A nanobody against the C-terminal domain of ribosomal protein bL12

This site asks a binder to deal with two kinds of chemistry at once. Aliphatic side chains, which favor burial, lie among glutamines, glutamates and a lysine, which need polar partners if they are to give up their water. The surface spans helix, strand and loop on the target, the large ribosomal subunit protein bL12 C-terminal domain-containing protein from Amniota.

Target sequence: MGGMVPGAVPAATAPEAAEEDIPKQKERTHFTVCLTEAKPVDKVKLIKEIKNFVQGINLVQAKKLVESLPQEIKANVAKAEAEKIKQALEAVGGTAVLE

Starting nanobody: EVQLQASGGGLVQAGGSLRLSCAASGRTYSIKSMAWFRQAPGKEREFVTAIRLIDDDTSYTDSVKGRFTISRDNAKNTVYLEMNSLKPEDTAVYYCATATEFSSTIPSGPSEYAYWGQGTQVTVSS

Modelled complex:
Amino acid sequence: MGGMVPGAVPAATAPEAAEEDIPKQKERTHFTVCLTEAKPVDKVKLIKEIKNFVQGINLVQAKKLVESLPQEIKANVAKAEAEKIKQALEAVGGTAVLE
Amino acid sequence: EVQLQASGGGLVQAGGSLRLSCAASGRTYSIKSMAWFRQAPGKEREFVTAIRLIDDDTSYTDSVKGRFTISRDNAKNTVYLEMNSLKPEDTAVYYCATATEFSSTIPSGPSEYAYWGQGTQVTVSS
Repeated sequence: MGGMVPGAVPAATAPEAAEEDIPKQKERTHFTVCLTEAKPVDKVKLIKEIKNFVQGINLVQAKKLVESLPQEIKANVAKAEAEKIKQALEAVGGTAVLE
Repeated sequence: EVQLQASGGGLVQAGGSLRLSCAASGRTYSIKSMAWFRQAPGKEREFVTAIRLIDDDTSYTDSVKGRFTISRDNAKNTVYLEMNSLKPEDTAVYYCATATEFSSTIPSGPSEYAYWGQGTQVTVSS
């Protein structure tokens, strides 16, 4: 059982992206990825990674985005895609949350 | 969800000035551009001006250039429309709107804007 959302503890059965949820509320199928913080030492790498997720943005604009956090990076994507984006941002020094 | 509150409209004589405000609340970090549109009686809603928040780039429809200025207050998630040298043809309901997707060209079509305020009436008398 990896990182937990709040909820009842179900019996663990598989190590897949279906972190066990017995939902206490309506189950979500789509998520928004928000970048909330950036480590200064990784800023250049994070700026480059932002260009992969924000269509049409140039490097100057991506730098300004990273300098004006928090920012929504990708909206309304499937859980698996949201988690991949979060992991990619975290690998380059970003702090991302799924909402 | 973004909620928008437009205010500042009223009745003014031709040649006069007004300042409109549009305050955003809710998921304000999702906003990429903020715009003003207007709709006069019997006409379609038309683009007036917009600002892209990441770099403050602006766009204006030709009929308002030099008379209207869009600006914003970064700390308050608020945009302003300063309207000078008002003409009777500026009479309309003014709507603020937000786009939540980044665009390299500031969008002027109403379909590009996800959230809309209720509008504020501007009436310019002769």

All structures and binding outcomes here are computed, and none is measured. Numbering runs sequentially along each chain and follows no antibody scheme. Each candidate is made by editing the best design so far.

Candidate 1. With phenylalanine 102 to leucine in CDR3, the complex is likely much looser than with the starting design. The binder's ring lies against target Val54, Ile57 and Gln61, whereas the leucine variant has no reliable placement. Leucine is hydrophobic too, so this patch probably needs the size or flat shape of the ring.

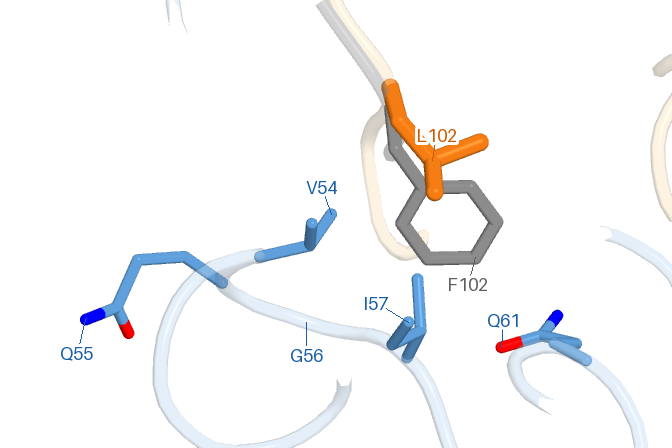
Phenylalanine 102 to leucine, with the old side chain gray, the new one orange and target residues, including Val54, Ile57 and Gln61, blue. Dashes in these pictures mark polar contacts in a single prediction; some don't hold up in repeat predictions, and the text doesn't count them.

Candidate 2. The thing to know about isoleucine 54 to arginine with aspartate 55 to glutamate, both in CDR2, is that they are predicted to weaken the interaction greatly. Binder Ile54 rests on target Lys64 and Leu65, and binder Asp55 hydrogen bonds to target Gln61. The variant finds no convincing pose. Arginine beside a lysine may be repelled, but the two edits cannot be separated.

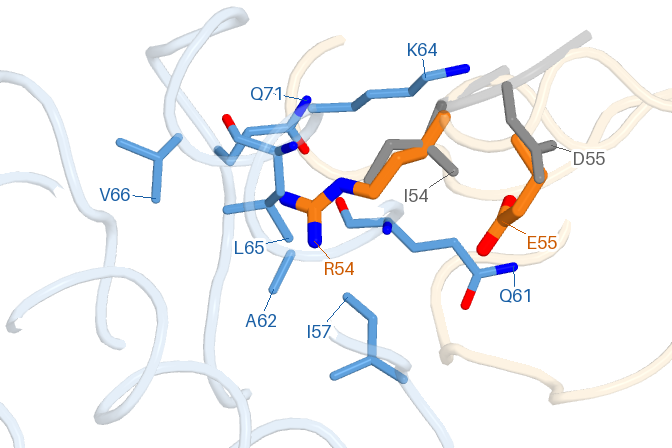
Isoleucine 54 to arginine and aspartate 55 to glutamate, overlaid on the earlier pose near target Gln61, Lys64 and Leu65.

Candidate 3. When serine 33 to isoleucine in CDR1 and alanine 99 to isoleucine in CDR3 are applied, binding should weaken. Neither position holds a steady contact before or after, and binder Ile54 even gains packing against target Gln61. The contacts do not explain the loss.

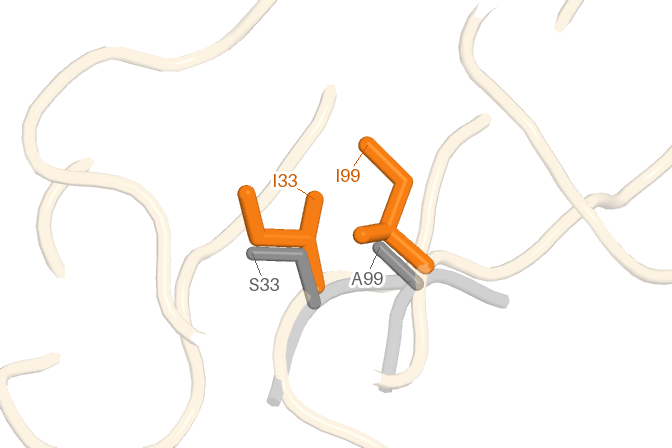
Serine 33 to isoleucine and alanine 99 to isoleucine, with no target residue close enough to draw.

Candidate 4. A binder bearing aspartate 55 to asparagine and phenylalanine 102 to asparagine likely forms a far looser complex. Both original residues meet target Gln61, and the new pose is uncertain. One edit removes a charge, while the other offers a small polar amide to target Val54 and Ile57, plausibly a poor match for their hydrocarbon.

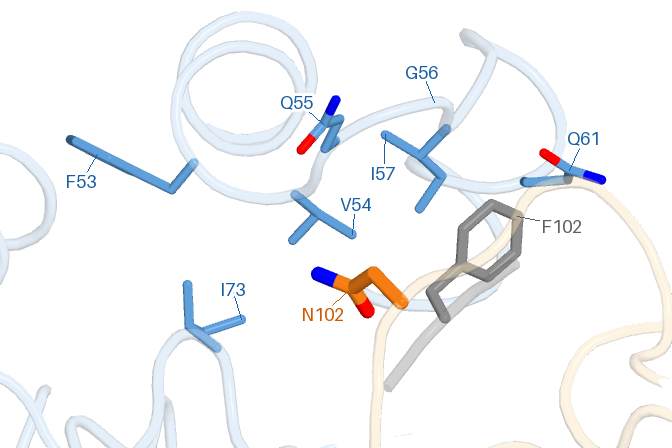
Phenylalanine 102 to asparagine, overlaid on the earlier pose near target Val54, Ile57 and Gln61.

Candidate 5. Serine 30 to asparagine, in CDR1, is predicted to weaken the interaction. The serine sits against target Glu72, but the asparagine only grazes target Cys34, Glu72 and Glu99. Binder Lys32 gains packing on target Glu72, while binder Arg27 loses its salt bridge to it. The larger amide may be disturbing that charge pair.

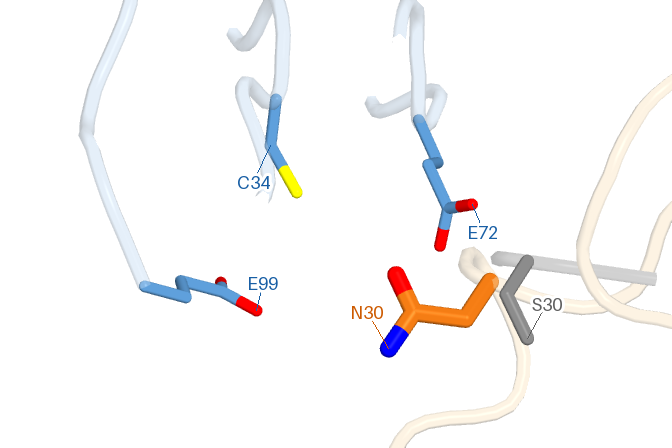
Serine 30 to asparagine, beside target Cys34, Glu72 and Glu99.

Candidate 6. When alanine 114 to serine is applied in CDR3, binding should persist about unchanged. Neither side chain steadily touches the target, so the added hydroxyl presumably has little to act on. Binder Asp55 picks up packing against target Lys64 without evident benefit, and the edit is not kept.

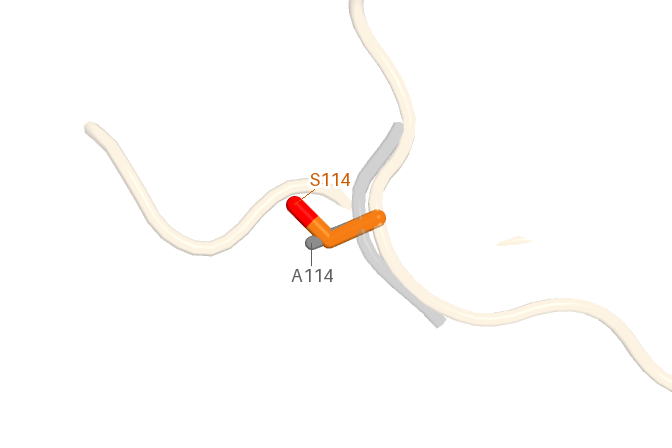
Alanine 114 to serine, with no target residue near enough to show.

Candidate 7. The complex with tyrosine 29 to arginine in CDR1 and phenylalanine 102 to tyrosine is likely much looser. Binder Tyr29 covers target Cys34 and Pro70 and hydrogen bonds to target Glu99, and the variant cannot be placed with confidence. Losing that ring could be responsible, as could bringing a hydroxyl to the largely nonpolar patch under binder position 102.

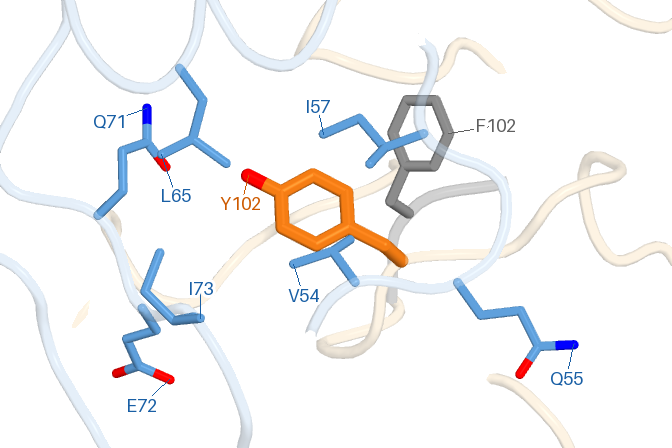
Phenylalanine 102 to tyrosine, near target Val54, Ile57, Leu65 and Ile73.

Candidate 8. Tyrosine 29 to phenylalanine, together with arginine 52 to tyrosine in CDR2, is expected to weaken the interaction. Binder Arg52 only brushes target Gln61 beforehand, and no dependable pose emerges afterward. Phenylalanine lacks the hydroxyl that can bond to target Glu99, a plausible cost, though this pair does not isolate it.

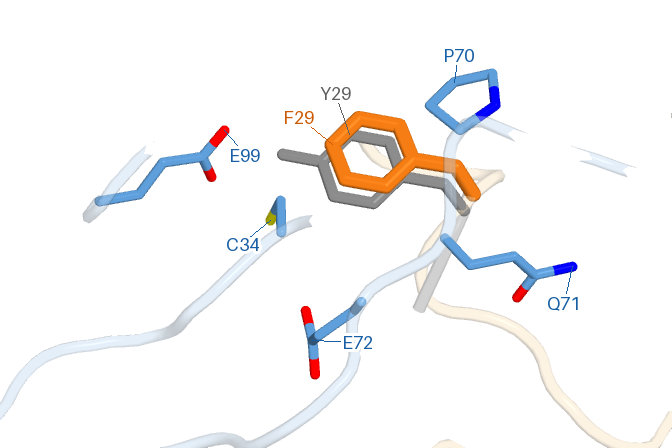
Tyrosine 29 to phenylalanine, beside target Cys34, Pro70 and Glu99.

Candidate 9. When phenylalanine 102 to isoleucine is applied, binding should weaken sharply. The ring's packing on target Val54, Ile57 and Gln61 gives way to an unsettled pose. Isoleucine fares as leucine does, which again suggests that hydrophobicity alone is insufficient here.

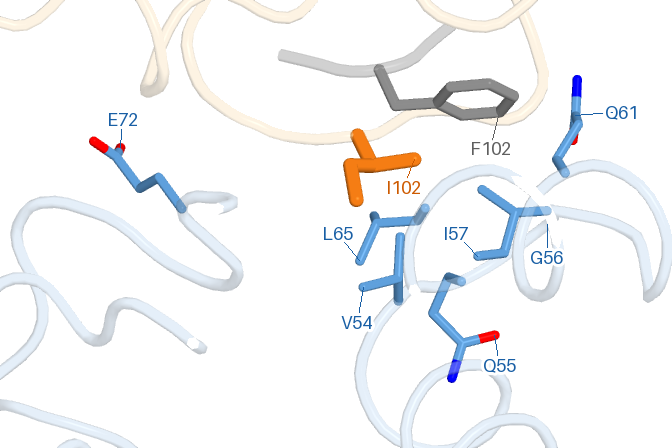
Phenylalanine 102 to isoleucine, near target Val54, Ile57 and Gln61.

Candidate 10. With aspartate 55 to tyrosine, the complex is likely far looser. The short carboxylate accepts a hydrogen bond from target Gln61, while the tyrosine variant has no well-defined position. The ring may be too bulky, or the negative charge may be missed near target Lys64.

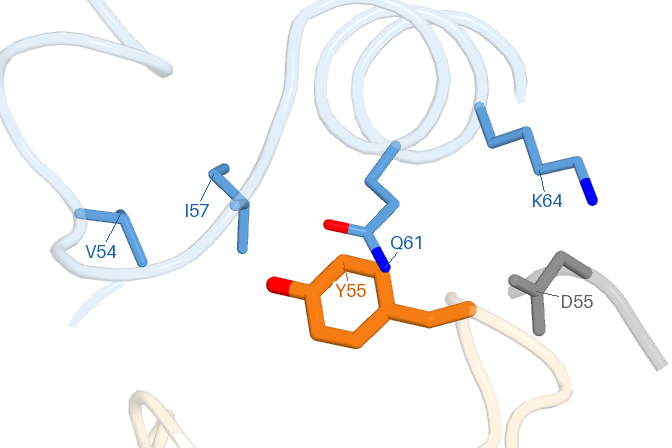
Aspartate 55 to tyrosine, near target Ile57, Gln61 and Lys64.

Candidate 11. The point about serine 30 to tyrosine is that it greatly weakens the predicted interaction. Serine fits against target Glu72, but with tyrosine no trustworthy arrangement is found. Asparagine costs something here and tyrosine costs more, so I infer that space is limited.

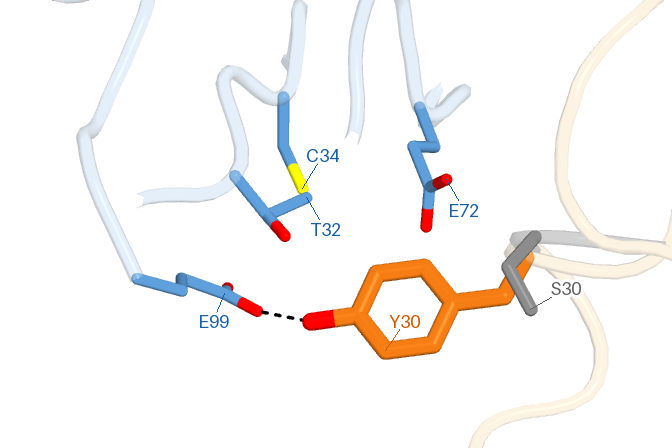
Serine 30 to tyrosine, beside target Thr32, Cys34, Glu72 and Glu99.

Candidate 12. When lysine 32 to tyrosine in CDR1 and threonine 105 to isoleucine in CDR3 are applied, binding should strengthen greatly. The lysine hydrogen bonds to target Gln71 and the backbone of target Glu72. Tyrosine keeps the backbone bond and trades the other for packing on target Leu65 and Gln71. Binder Tyr29 adds packing on target Glu99 and a bond from its own backbone to target Gln71. In CDR2, Ile54 exchanges target Lys64 for Gln61, and binder Asp55 loses its bond to that glutamine. A ring that covers leucine while still offering a hydrogen bond is an attractive explanation, especially as binder position 105 has no steady contact either way, but neither edit is tested alone. Both are carried forward in the new best design so far.

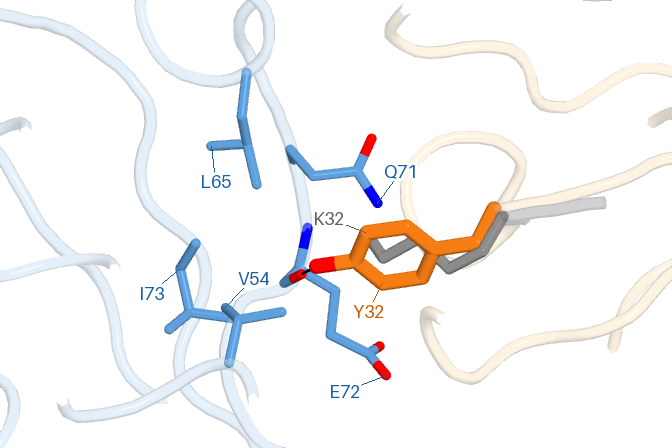
Lysine 32 to tyrosine, near target Leu65, Gln71 and Glu72.

Candidate 13. With serine 104 to isoleucine in CDR3, the complex is likely much looser than with the best design so far. The serine just skims target Gly56, and the variant lacks a reliable pose. A branched side chain may crowd the backbone of that target loop.

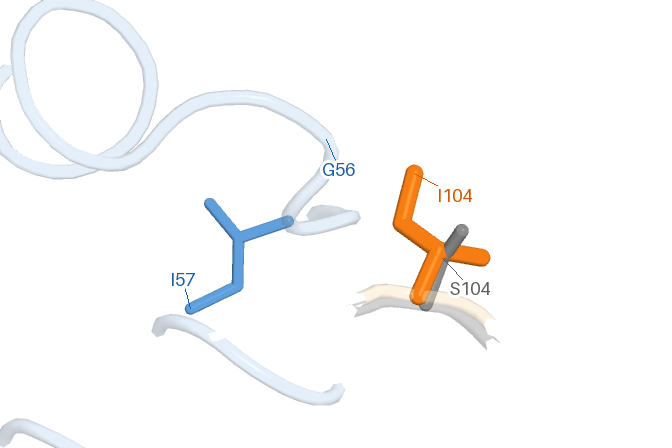
Serine 104 to isoleucine, overlaid on the earlier pose near target Gly56 and Ile57.

Candidate 14. Tyrosine 32 to threonine with aspartate 55 to glutamate is predicted to weaken the interaction severely. The variant cannot be confidently positioned. Threonine is probably too short to replace the ring on target Leu65 and Gln71. Binder Asp55 only lightly touches target Gln61 and Lys64 at this stage, though lengthening it may also contribute.

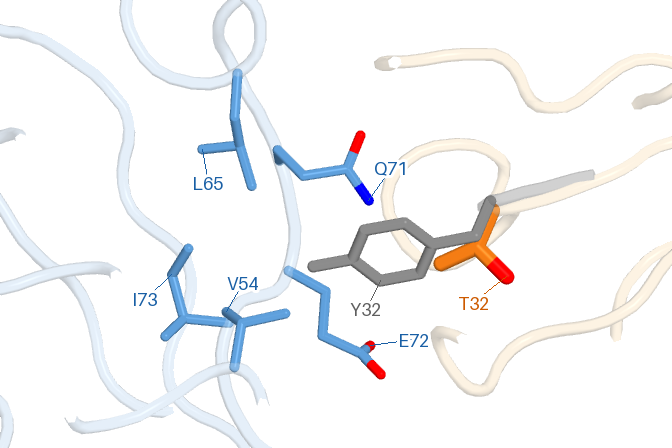
Tyrosine 32 to threonine, overlaid on the earlier pose near target Leu65, Gln71 and Glu72.

Candidate 15. When phenylalanine 102 to asparagine is applied alone, binding should weaken greatly. The ring now covers target Gly56 as well as Val54, Ile57 and Gln61, and the amide yields no credible pose. This edit from candidate 4 is thus costly by itself, apparently because the improved design still depends on covering that patch.

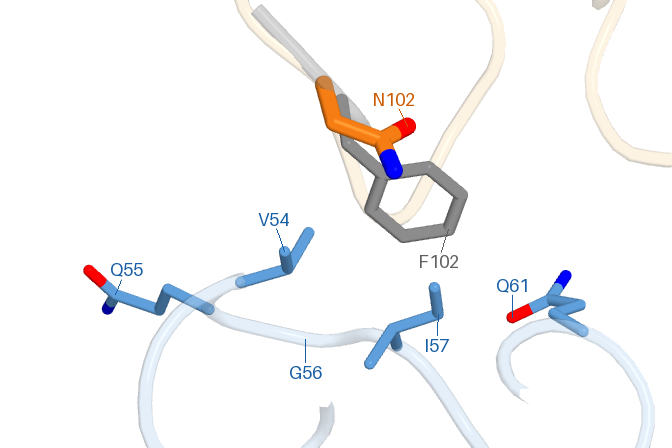
Phenylalanine 102 to asparagine, overlaid on the earlier pose near target Val54, Gly56, Ile57 and Gln61.

Candidate 16. The complex with tyrosine 29 to phenylalanine alone is likely far looser. The tyrosine lies on target Cys34, Pro70 and Glu99, hydrogen bonds to that glutamate, and bonds through its backbone to target Gln71 and Glu72. With phenylalanine the pose shifts, and the ring meets only target Glu72. Binder Tyr32 loses its packing on target Gln71, and new contacts of binder Ile31 with target Leu65 and binder Ile54 with target Lys64 do not compensate. Only a hydroxyl is removed, so its bond probably holds CDR1 in register.

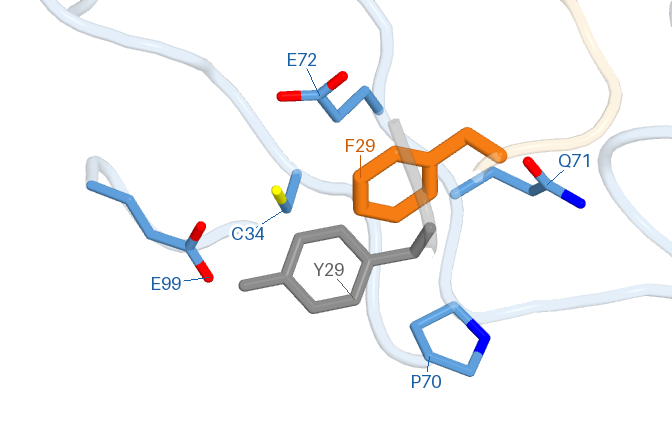
Tyrosine 29 to phenylalanine, among target Cys34, Pro70, Gln71, Glu72 and Glu99.

Candidate 17. The thing to know about glutamate 101 to lysine, in CDR3, is that it is predicted to strengthen the interaction. Neither residue makes a steady target contact, though binder Asp55 regains its hydrogen bond to target Gln61. The charge reversal may act through longer-range electrostatics or loop shape, but the contacts do not settle this. The edit is carried forward into the best design so far.

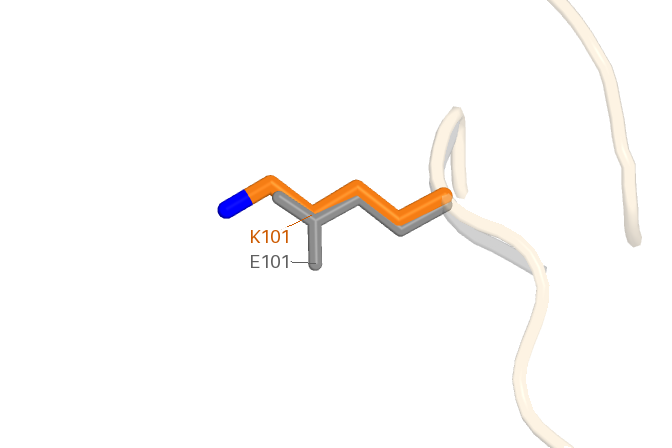
Glutamate 101 to lysine, with no target residue close enough to draw.

Candidate 18. When tyrosine 32 to alanine is applied, binding should weaken sharply. A methyl group can hardly reproduce the packing on target Leu65 and Gln71 or bond to the backbone of target Glu72, and the pose becomes uncertain. Binder Ile105 is still present, so the tyrosine appears to matter in its own right.

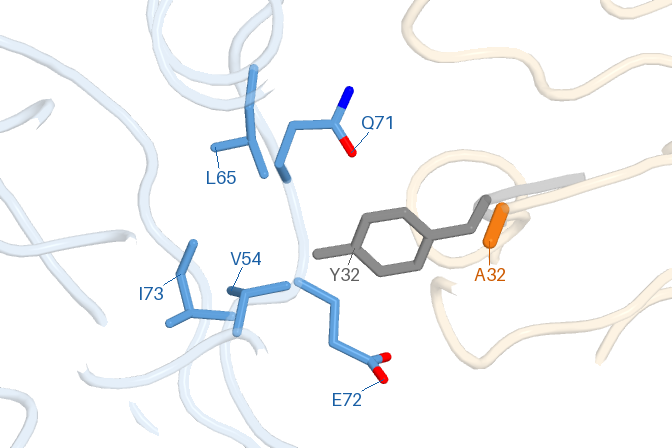
Tyrosine 32 to alanine, near target Leu65, Gln71 and Glu72.

Candidate 19. With tyrosine 32 to asparagine, the complex is likely much looser than with the best design so far. No secure placement emerges. Asparagine can form hydrogen bonds, but it probably lacks both the reach to the backbone of target Glu72 and the surface to cover target Leu65.

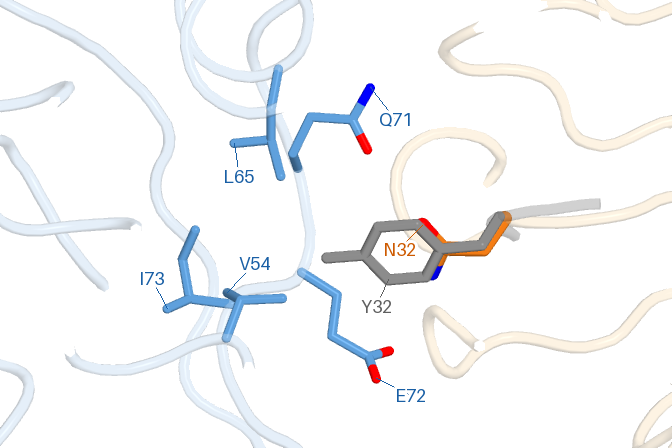
Tyrosine 32 to asparagine, near target Leu65, Gln71 and Glu72.

The best design overall is candidate 17, which carries lysine 32 to tyrosine, glutamate 101 to lysine and threonine 105 to isoleucine. It is predicted to bind far better than the starting design, with a confidently modelled interface.

Final sequence: EVQLQASGGGLVQAGGSLRLSCAASGRTYSIYSMAWFRQAPGKEREFVTAIRLIDDDTSYTDSVKGRFTISRDNAKNTVYLEMNSLKPEDTAVYYCATATKFSSIIPSGPSEYAYWGQGTQVTVSS

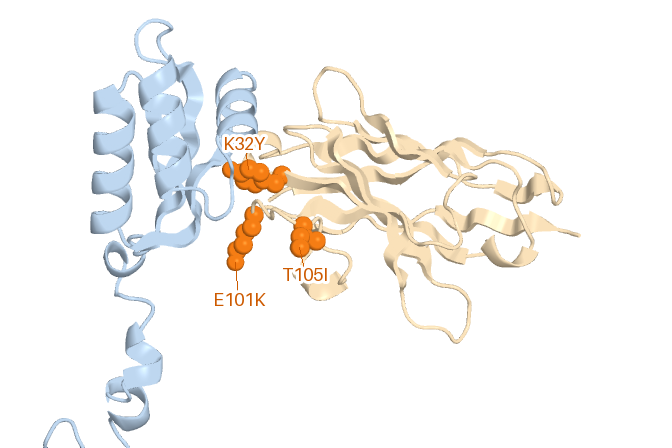
The whole final complex, with the target pale blue, the binder pale orange and the side chains that differ from the start as orange spheres.

The predictions favor an interface carried by three aromatic residues of the binder. Position 29 wants tyrosine, with its ring on target Cys34 and Pro70 and its hydroxyl available to target Glu99. Position 32 also wants tyrosine, which covers target Leu65 and Gln71 and reaches the backbone of target Glu72. Position 102 wants phenylalanine over target Val54, Gly56, Ile57 and Gln61.

Around these, the favored binder keeps Arg27 paired with target Glu72 and Glu99, Ile54 and Asp55 against target Gln61, and small serines at 30 and 104. Its Lys101 is preferred to glutamate despite making no steady contact, while the value of its Ile105 is unresolved. The predictions argue against aliphatic or small polar residues at binder position 102, short side chains at 32, loss of the hydroxyl at 29, added bulk at 30, 55 or 104, and paired isoleucines at 33 and 99.